Antibody Fv variants against a Hint domain-containing protein

The target is a Hedgehog/Intein (Hint) domain-containing protein from Alphaproteobacteria, possibly just one domain of it: MINSKTAIELQGIAALGGSLEVDGSRYTALELQGIAALLWPNAYLKVHNSASKTAMEMQDIASIKPGQVVFA

The starting binder is an antibody Fv, with heavy-chain and light-chain variable domains: VH: QVQLVQSGAEVKKPGSSVKVSCKASGYTFSDDSIHWVRQAPGQGLEWMGEIIPIFDLPDYNQRFKGRVTITADESTSTAYMELSSLRSEDTAVYYCARVNITTLTAFEIWGQGTLVTVSS VL: DIVMTQTPLSLSVTPGQPASISCRSSQSVLTGGGTSSLHWYLQKPGQSPQLLIYEASRRASGVPDRFSGSGSGTDFTLKISRVEAEDVGVYYCMQLYIKPLTFGQGTKLEIK

Folding the sequences together gives this model.
């Protein structure tokens, strides 16, 4: 689980084709949306500590790349 | 009228390097990835690598084993591909192509191609 | 690496007749959202490749409706309902699912 990188650094990792597991409590919903938007089709974003997000925020993040975001 | 305009044809000797430019016209780099694809005479298409200019992040096809360097200058909206240690097998047309980094749907816009001829 | 296999490699068609080109990927290119990251290009003689079909079945802007794409996962088909003279060239499928990006070998379409 990644918790030491900036959202911009995670965006770069996603844009290069990386899959990510992040501590959701350390990033805003908008930052997570930005990361999800850059995922390659084979990659995923797993958001840990998802209780830090509202249901609406989780829906917004999940809709960015359907089927590629996992909440835990 | 978004275009990718490439530098002109080049003739090179084996062992030298070539650097091809790809300039965005009518559009500035933003959420784009610029990819490089080559085509040897009478052959198919081969992906060489990409760069995401706003992140300054290149990535390469392993088949080129460090002979390719891809760069971008965001201020001029220009990407570059440099291929070193040229061999006769590197004779090809080199294309740049653009894809949006969030949609990743397809190479929507291609440059006109740059012929690189490697001969003794 | 995902290997893209096209058949046939060459196709000779009488004007007005249909044409069909197959592309098979060695691994699924189906996204979690249910689309396939499979795209078709036409390279006319002396030109750069141009996008015809994206996401297996969606026509790019300006592409005539005689071109259609179908398939999902690993098996894809490009169809031309009535071939015209300007359709001559080499057709390539490409996957944008995972790097390295890979193309089929191409299918050369000729008239006659």

The site on the target combines helical residues (Ile8, Gln11, Gly12, Ala15, Leu16, Ala37 and Leu38) with two loop stretches, Leu39 to Asn42 and Lys65 to Gln68. Numbering runs sequentially along each chain and follows no antibody scheme.

Each round makes one swap in the template, meaning the best design so far. All structures and outcomes come from computer prediction, and none is measured.

1. Q: Heavy-chain Ile52, in CDR-H2, rests against target Ala15. Would the I52F variant bind less well than the template?

A: Yes, it is predicted to bind less well. The variant cannot be placed reliably on the target, so its contacts are unknown. A phenyl ring may be too bulky this close to the helix.

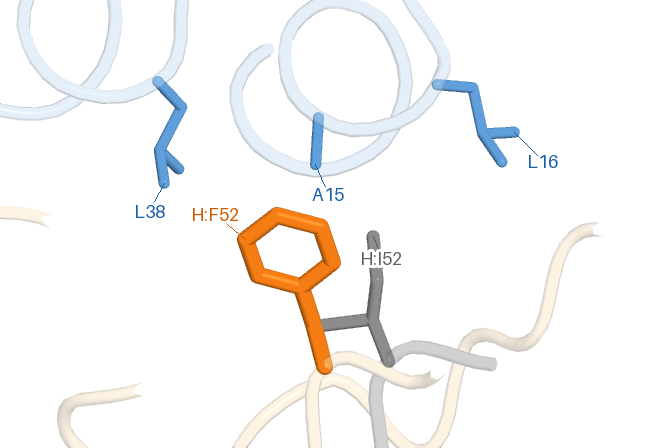
Heavy-chain I52F, with the old side chain in gray, the new one in orange, and target Ala15, Leu16 and Leu38 in blue. Here and below, any dashes link polar atoms that lie close in one sampled model; the description keeps to bonds found in a majority of the models.

2. Q: Light-chain Thr31, in CDR-L1, lies against target Pro41. Does T31S hurt or help binding?

A: It helps predicted binding, and the swap joins the template. Serine keeps the Pro41 contact, so the contacts alone do not explain the gain. Shedding threonine's branching methyl may let the loop settle more comfortably.

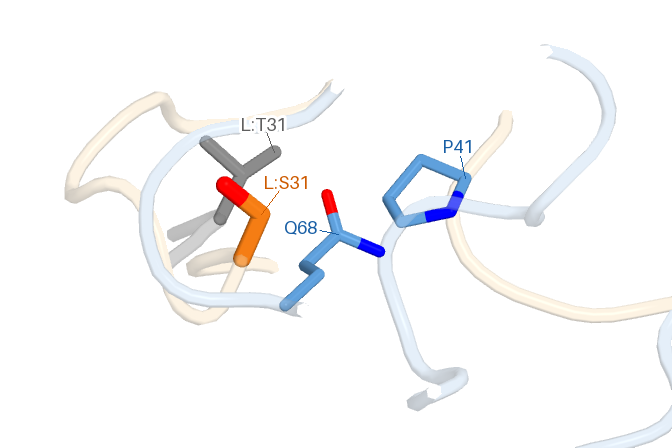
Light-chain T31S beside target Pro41 and Gln68.

3. Q: Heavy-chain Leu104, in CDR-H3, contacts target Trp40. Does L104F improve complementarity at the interface?

A: No, modelled binding worsens, and leucine stays. Phenylalanine reaches both Trp40 and Pro41 of the target, but heavy-chain Thr102 loses its backbone hydrogen bond to target Lys65. The larger ring probably shifts CDR-H3, costing more than the added contact returns.

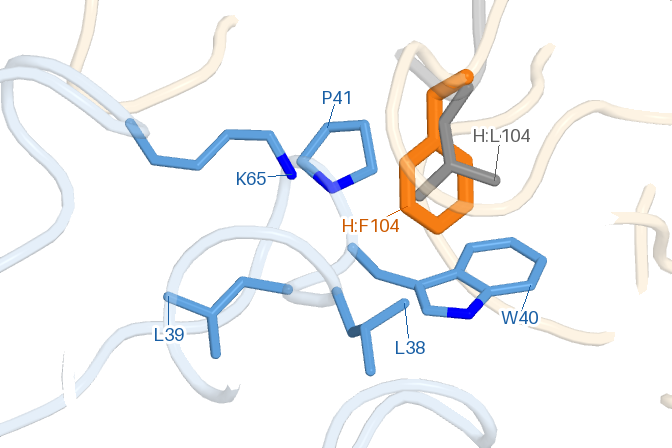
Heavy-chain L104F with target Leu38 to Pro41 and Lys65.

4. Q: Light-chain Gly32, in CDR-L1, only grazes target Pro41, Pro66, Gly67 and Gln68. Would the G32P variant bind less well than the template?

A: No, it is expected to bind about as well, and the template is unchanged. Proline settles against target Gly67 and Gln68, while light-chain Ser37 loses its contact with target Pro41. The gain and loss may cancel.

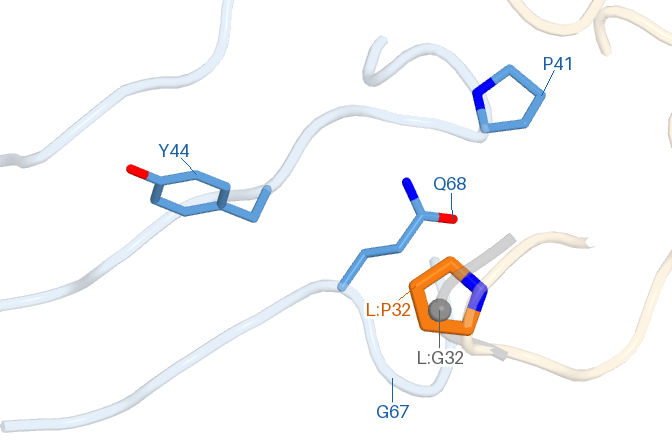
Light-chain G32P among target Pro41, Tyr44, Gly67 and Gln68.

5. Q: Light-chain Leu96, in CDR-L3, sits against target Trp40. Is L96V a help or a hindrance to binding?

A: A hindrance, by prediction, so leucine remains. The modelled arrangement is too uncertain to show new contacts. Valine is also hydrophobic but is shorter, and it may fail to reach the indole ring.

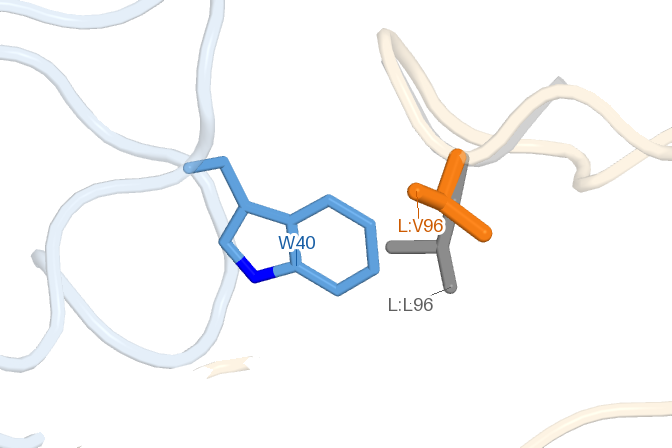
Light-chain L96V next to target Trp40.

6. Q: Heavy-chain Phe55, in CDR-H2, spans target Gln11, Ala15 and Leu38. Does F55L improve the fit?

A: No, computed binding worsens, and the swap is dropped. Leucine merely brushes target Leu38, and heavy-chain Ile52 loses its packing against target Ala15. The hydrogen bond from light-chain Lys99 also moves from the backbone of target Leu16 to that of Ala15. The broad ring seems necessary to bridge the helices and steady neighbouring contacts.

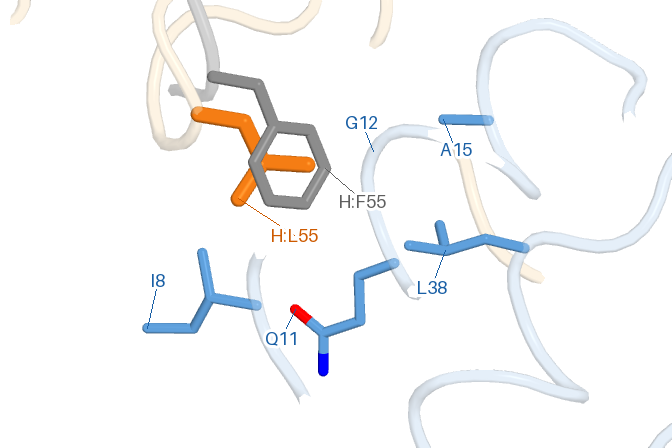
Heavy-chain F55L with target Ile8, Gln11, Gly12, Ala15 and Leu38.

7. Q: Light-chain Ser31 touches target Pro41. Would the S31N variant bind less well than the template?

A: No, predicted binding is about the same, and serine is retained. Asparagine also lies against target Pro41. With round 2, this suggests that the position suits small polar residues without threonine's branch near the backbone.

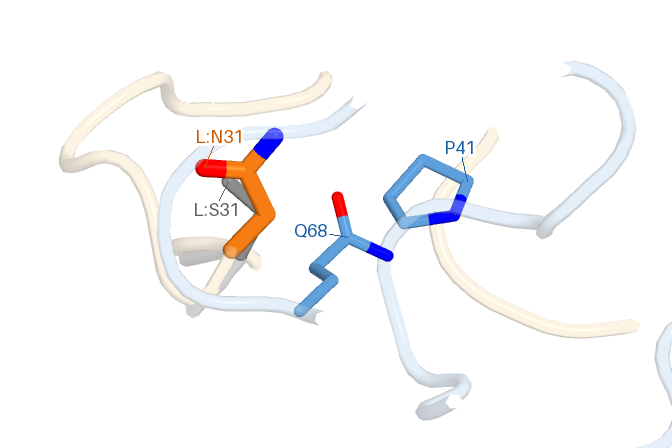
Light-chain S31N beside target Pro41 and Gln68.

8. Q: Heavy-chain Thr102, in CDR-H3, contacts target Ala37 and makes a backbone hydrogen bond to target Lys65. Does T102Y hurt or help binding?

A: It helps in the prediction and is carried forward. Tyrosine preserves both interactions and also reaches target Leu38. Its ring likely covers more hydrophobic surface without disturbing the backbone.

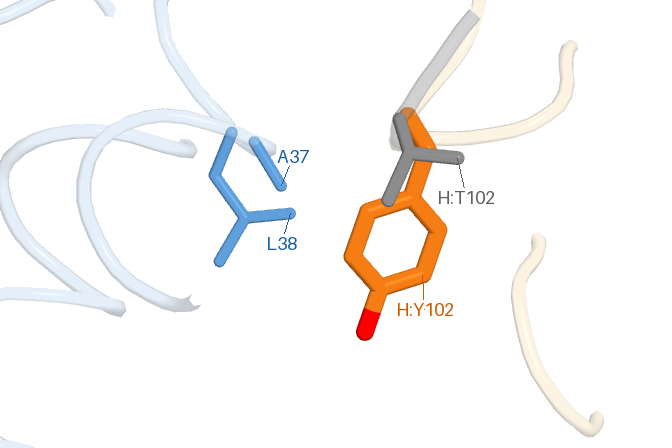
Heavy-chain T102Y with target Ala37 and Leu38.

9. Q: Light-chain Leu96 still lies against target Trp40. Does L96D improve complementarity there?

A: No, predicted binding is far worse, and leucine stays. Aspartate makes only glancing contact with target Trp40 and Pro41, and heavy-chain Tyr102 loses its backbone hydrogen bond to target Lys65. A short, charged side chain is probably costly to bury and a poor substitute for nonpolar packing.

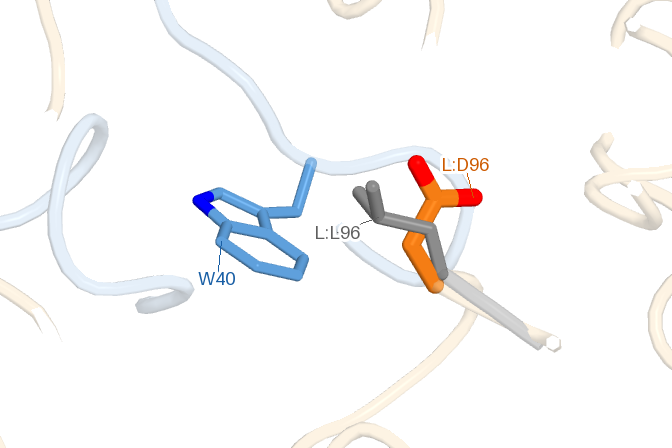
Light-chain L96D next to target Trp40.

10. Q: Light-chain Tyr97, in CDR-L3, covers target Pro41 and Asn42. Would the Y97F variant bind less well than the template?

A: No, it is computed to bind about as well, and the template keeps tyrosine. Phenylalanine meets the same two residues, which suggests that the hydroxyl adds little.

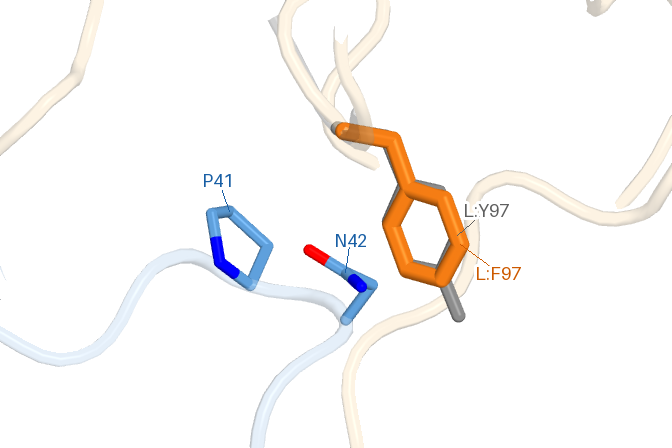
Light-chain Y97F with target Pro41 and Asn42.

11. Q: With light-chain Tyr97 still against target Pro41 and Asn42, does Y97R hurt or help binding?

A: It hurts predicted binding badly and is set aside. No dependable structure of the complex emerges. Since phenylalanine is tolerated, the likely loss is the flat aromatic face against the proline, which flexible, charged arginine replaces poorly.

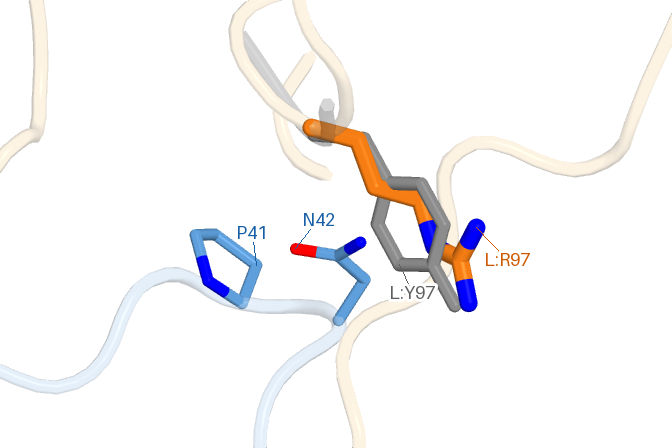
Light-chain Y97R with target Pro41 and Asn42.

12. Q: Light-chain Lys99, in CDR-L3, lies along target Trp40 and hydrogen-bonds to the backbone of target Leu16. Does K99E make the surfaces more complementary?

A: No, modelled binding is far worse, so lysine remains. The variant's position on the target is uncertain. Lysine can donate a hydrogen bond to a backbone carbonyl, whereas charged glutamate cannot, which plausibly contributes to the drop.

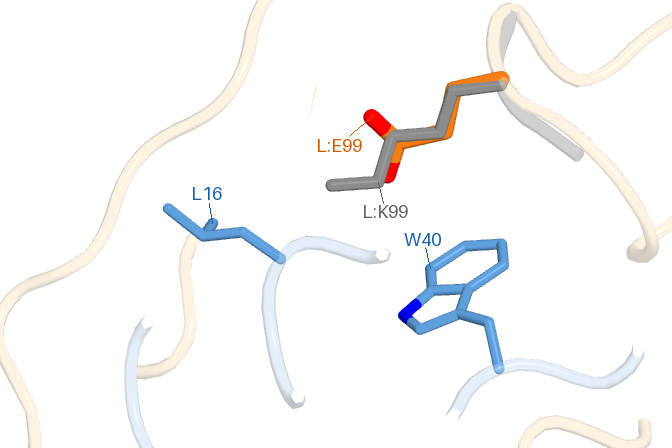
Light-chain K99E, laid onto the earlier design's pose, with target Leu16 and Trp40.

13. Q: Heavy-chain Asp59, in CDR-H2, scarcely reaches target Leu16. Would the D59I variant bind less well than the template?

A: Yes, weaker binding is predicted, and aspartate stays. Isoleucine does pack against target Leu16, so the contacts do not account for the loss. Aspartate may help organize nearby binder residues.

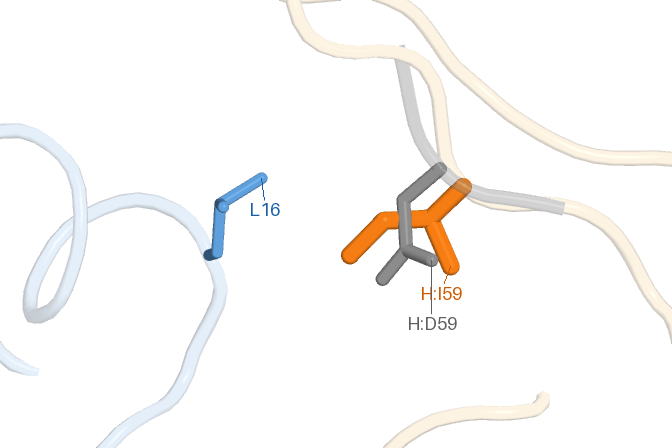
Heavy-chain D59I beside target Leu16.

14. Q: Heavy-chain Pro58, also in CDR-H2, has only faint contact with target Leu16. Is P58A a help or a hindrance to binding?

A: A help, by prediction, and alanine enters the template. Its contact with target Leu16 is just as faint, leaving the gain unexplained by direct packing. Removing proline's backbone constraint may let neighbouring residues seat better.

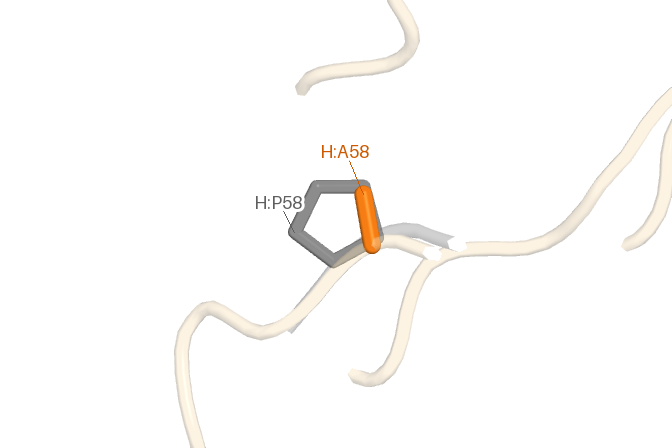
Heavy-chain P58A, with no target residue close enough to be drawn.

15. Q: Light-chain Gly32 still skims target Pro41, Pro66, Gly67 and Gln68. Does G32P improve complementarity now that the template carries heavy-chain T102Y + P58A?

A: No, computed binding is essentially unchanged, and glycine is kept. As in round 4, proline meets target Gly67 and Gln68 while light-chain Ser37 gives up target Pro41. The heavy-chain swaps apparently leave this trade intact.

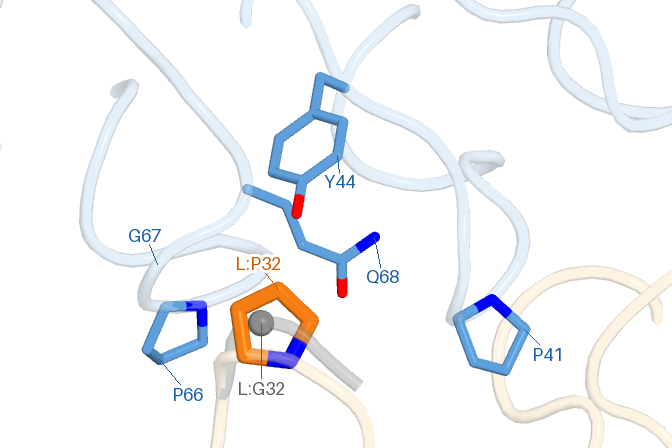
Light-chain G32P among target Pro41, Tyr44, Pro66, Gly67 and Gln68.

16. Q: Heavy-chain Ala106, in CDR-H3, makes no consistent contact with the target. Would the A106G variant bind less well than the template?

A: No, it is predicted to bind better and becomes the template. Glycine has no lasting target contact either, so the effect is presumably indirect. It may allow a backbone shape that positions CDR-H3 with less strain.

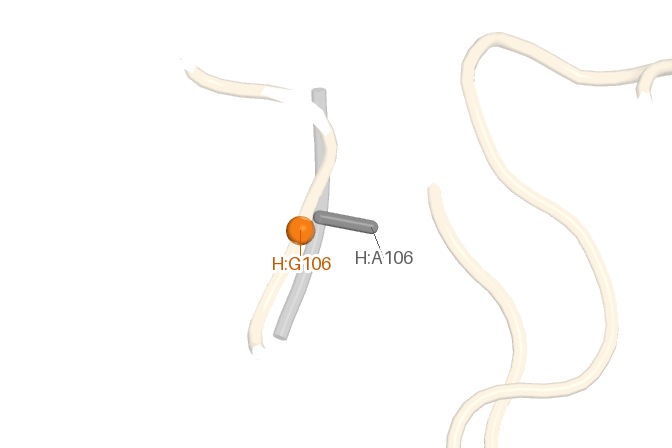
Heavy-chain A106G, with no target residue near enough to appear.

17. Q: Light-chain Ile98, in CDR-L3, leans on target Asn42. Does I98T hurt or help binding?

A: Neither, according to the prediction, and isoleucine stays. Threonine replaces the packing with a hydrogen bond to target Asn42. This polar residue seems about equally well served by either interaction.

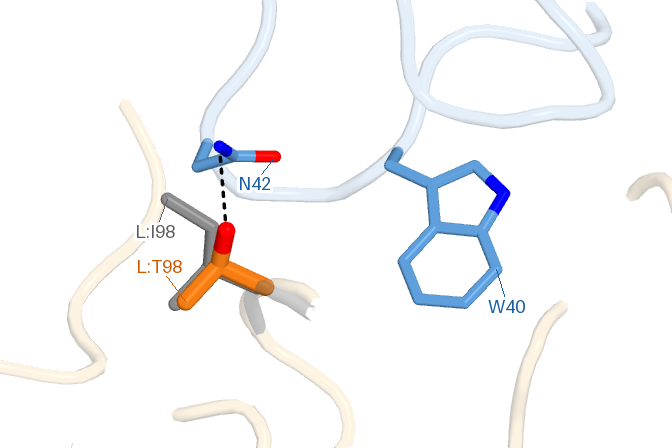
Light-chain I98T with target Trp40 and Asn42.

The best design overall carries heavy-chain P58A + T102Y + A106G and light-chain T31S. It is predicted to bind far better than the starting design, and its interface is modelled with confidence.

Its sequence is: VH: QVQLVQSGAEVKKPGSSVKVSCKASGYTFSDDSIHWVRQAPGQGLEWMGEIIPIFDLADYNQRFKGRVTITADESTSTAYMELSSLRSEDTAVYYCARVNIYTLTGFEIWGQGTLVTVSS VL: DIVMTQTPLSLSVTPGQPASISCRSSQSVLSGGGTSSLHWYLQKPGQSPQLLIYEASRRASGVPDRFSGSGSGTDFTLKISRVEAEDVGVYYCMQLYIKPLTFGQGTKLEIK

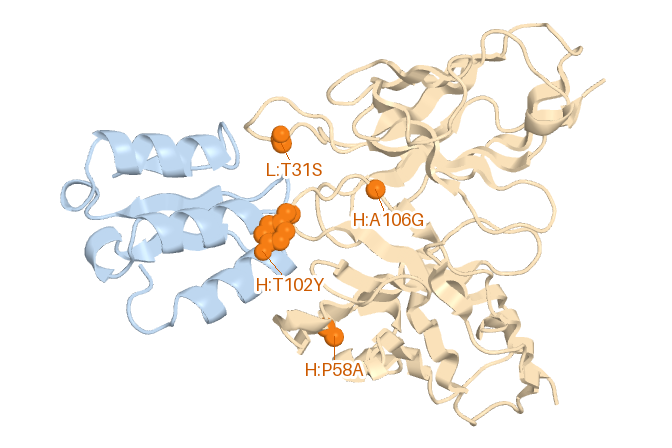
The whole final complex, with the target in pale blue, the binder in pale orange, and side chains that differ from the start as orange spheres.

On the target's helices, the predictions favor hydrophobic side chains of well-matched size. Heavy-chain Ile52, Phe55 and Leu57 together cover target Gln11, Gly12, Ala15 and Leu16, while heavy-chain Phe55, Ile101 and Tyr102 converge on target Leu38. Aromatic rings are preferred at heavy-chain 55 and 102, but phenylalanine is disfavored at 52 and 104.

In the loops, target Trp40 is surrounded by heavy-chain Leu104 and light-chain Leu96, Lys99 and Leu101. On the light chain, the predictions favor leucine's reach at 96, a long hydrogen-bond donor at 99, and, against target Pro41, an aromatic ring at 97 and serine or asparagine at 31. Backbone hydrogen bonds link heavy-chain Tyr102 to target Lys65 and light-chain Gly33 to target Pro66. Away from the main contacts, alanine is favored at heavy-chain 58 and glycine at 106.

The swaps most to be avoided, by prediction, put an acidic residue at light-chain 96 or 99, or arginine at 97. Extra contact alone is a poor guide: it brings no predicted gain at light-chain 32, and it accompanies weaker predicted binding at heavy-chain 59 and 104.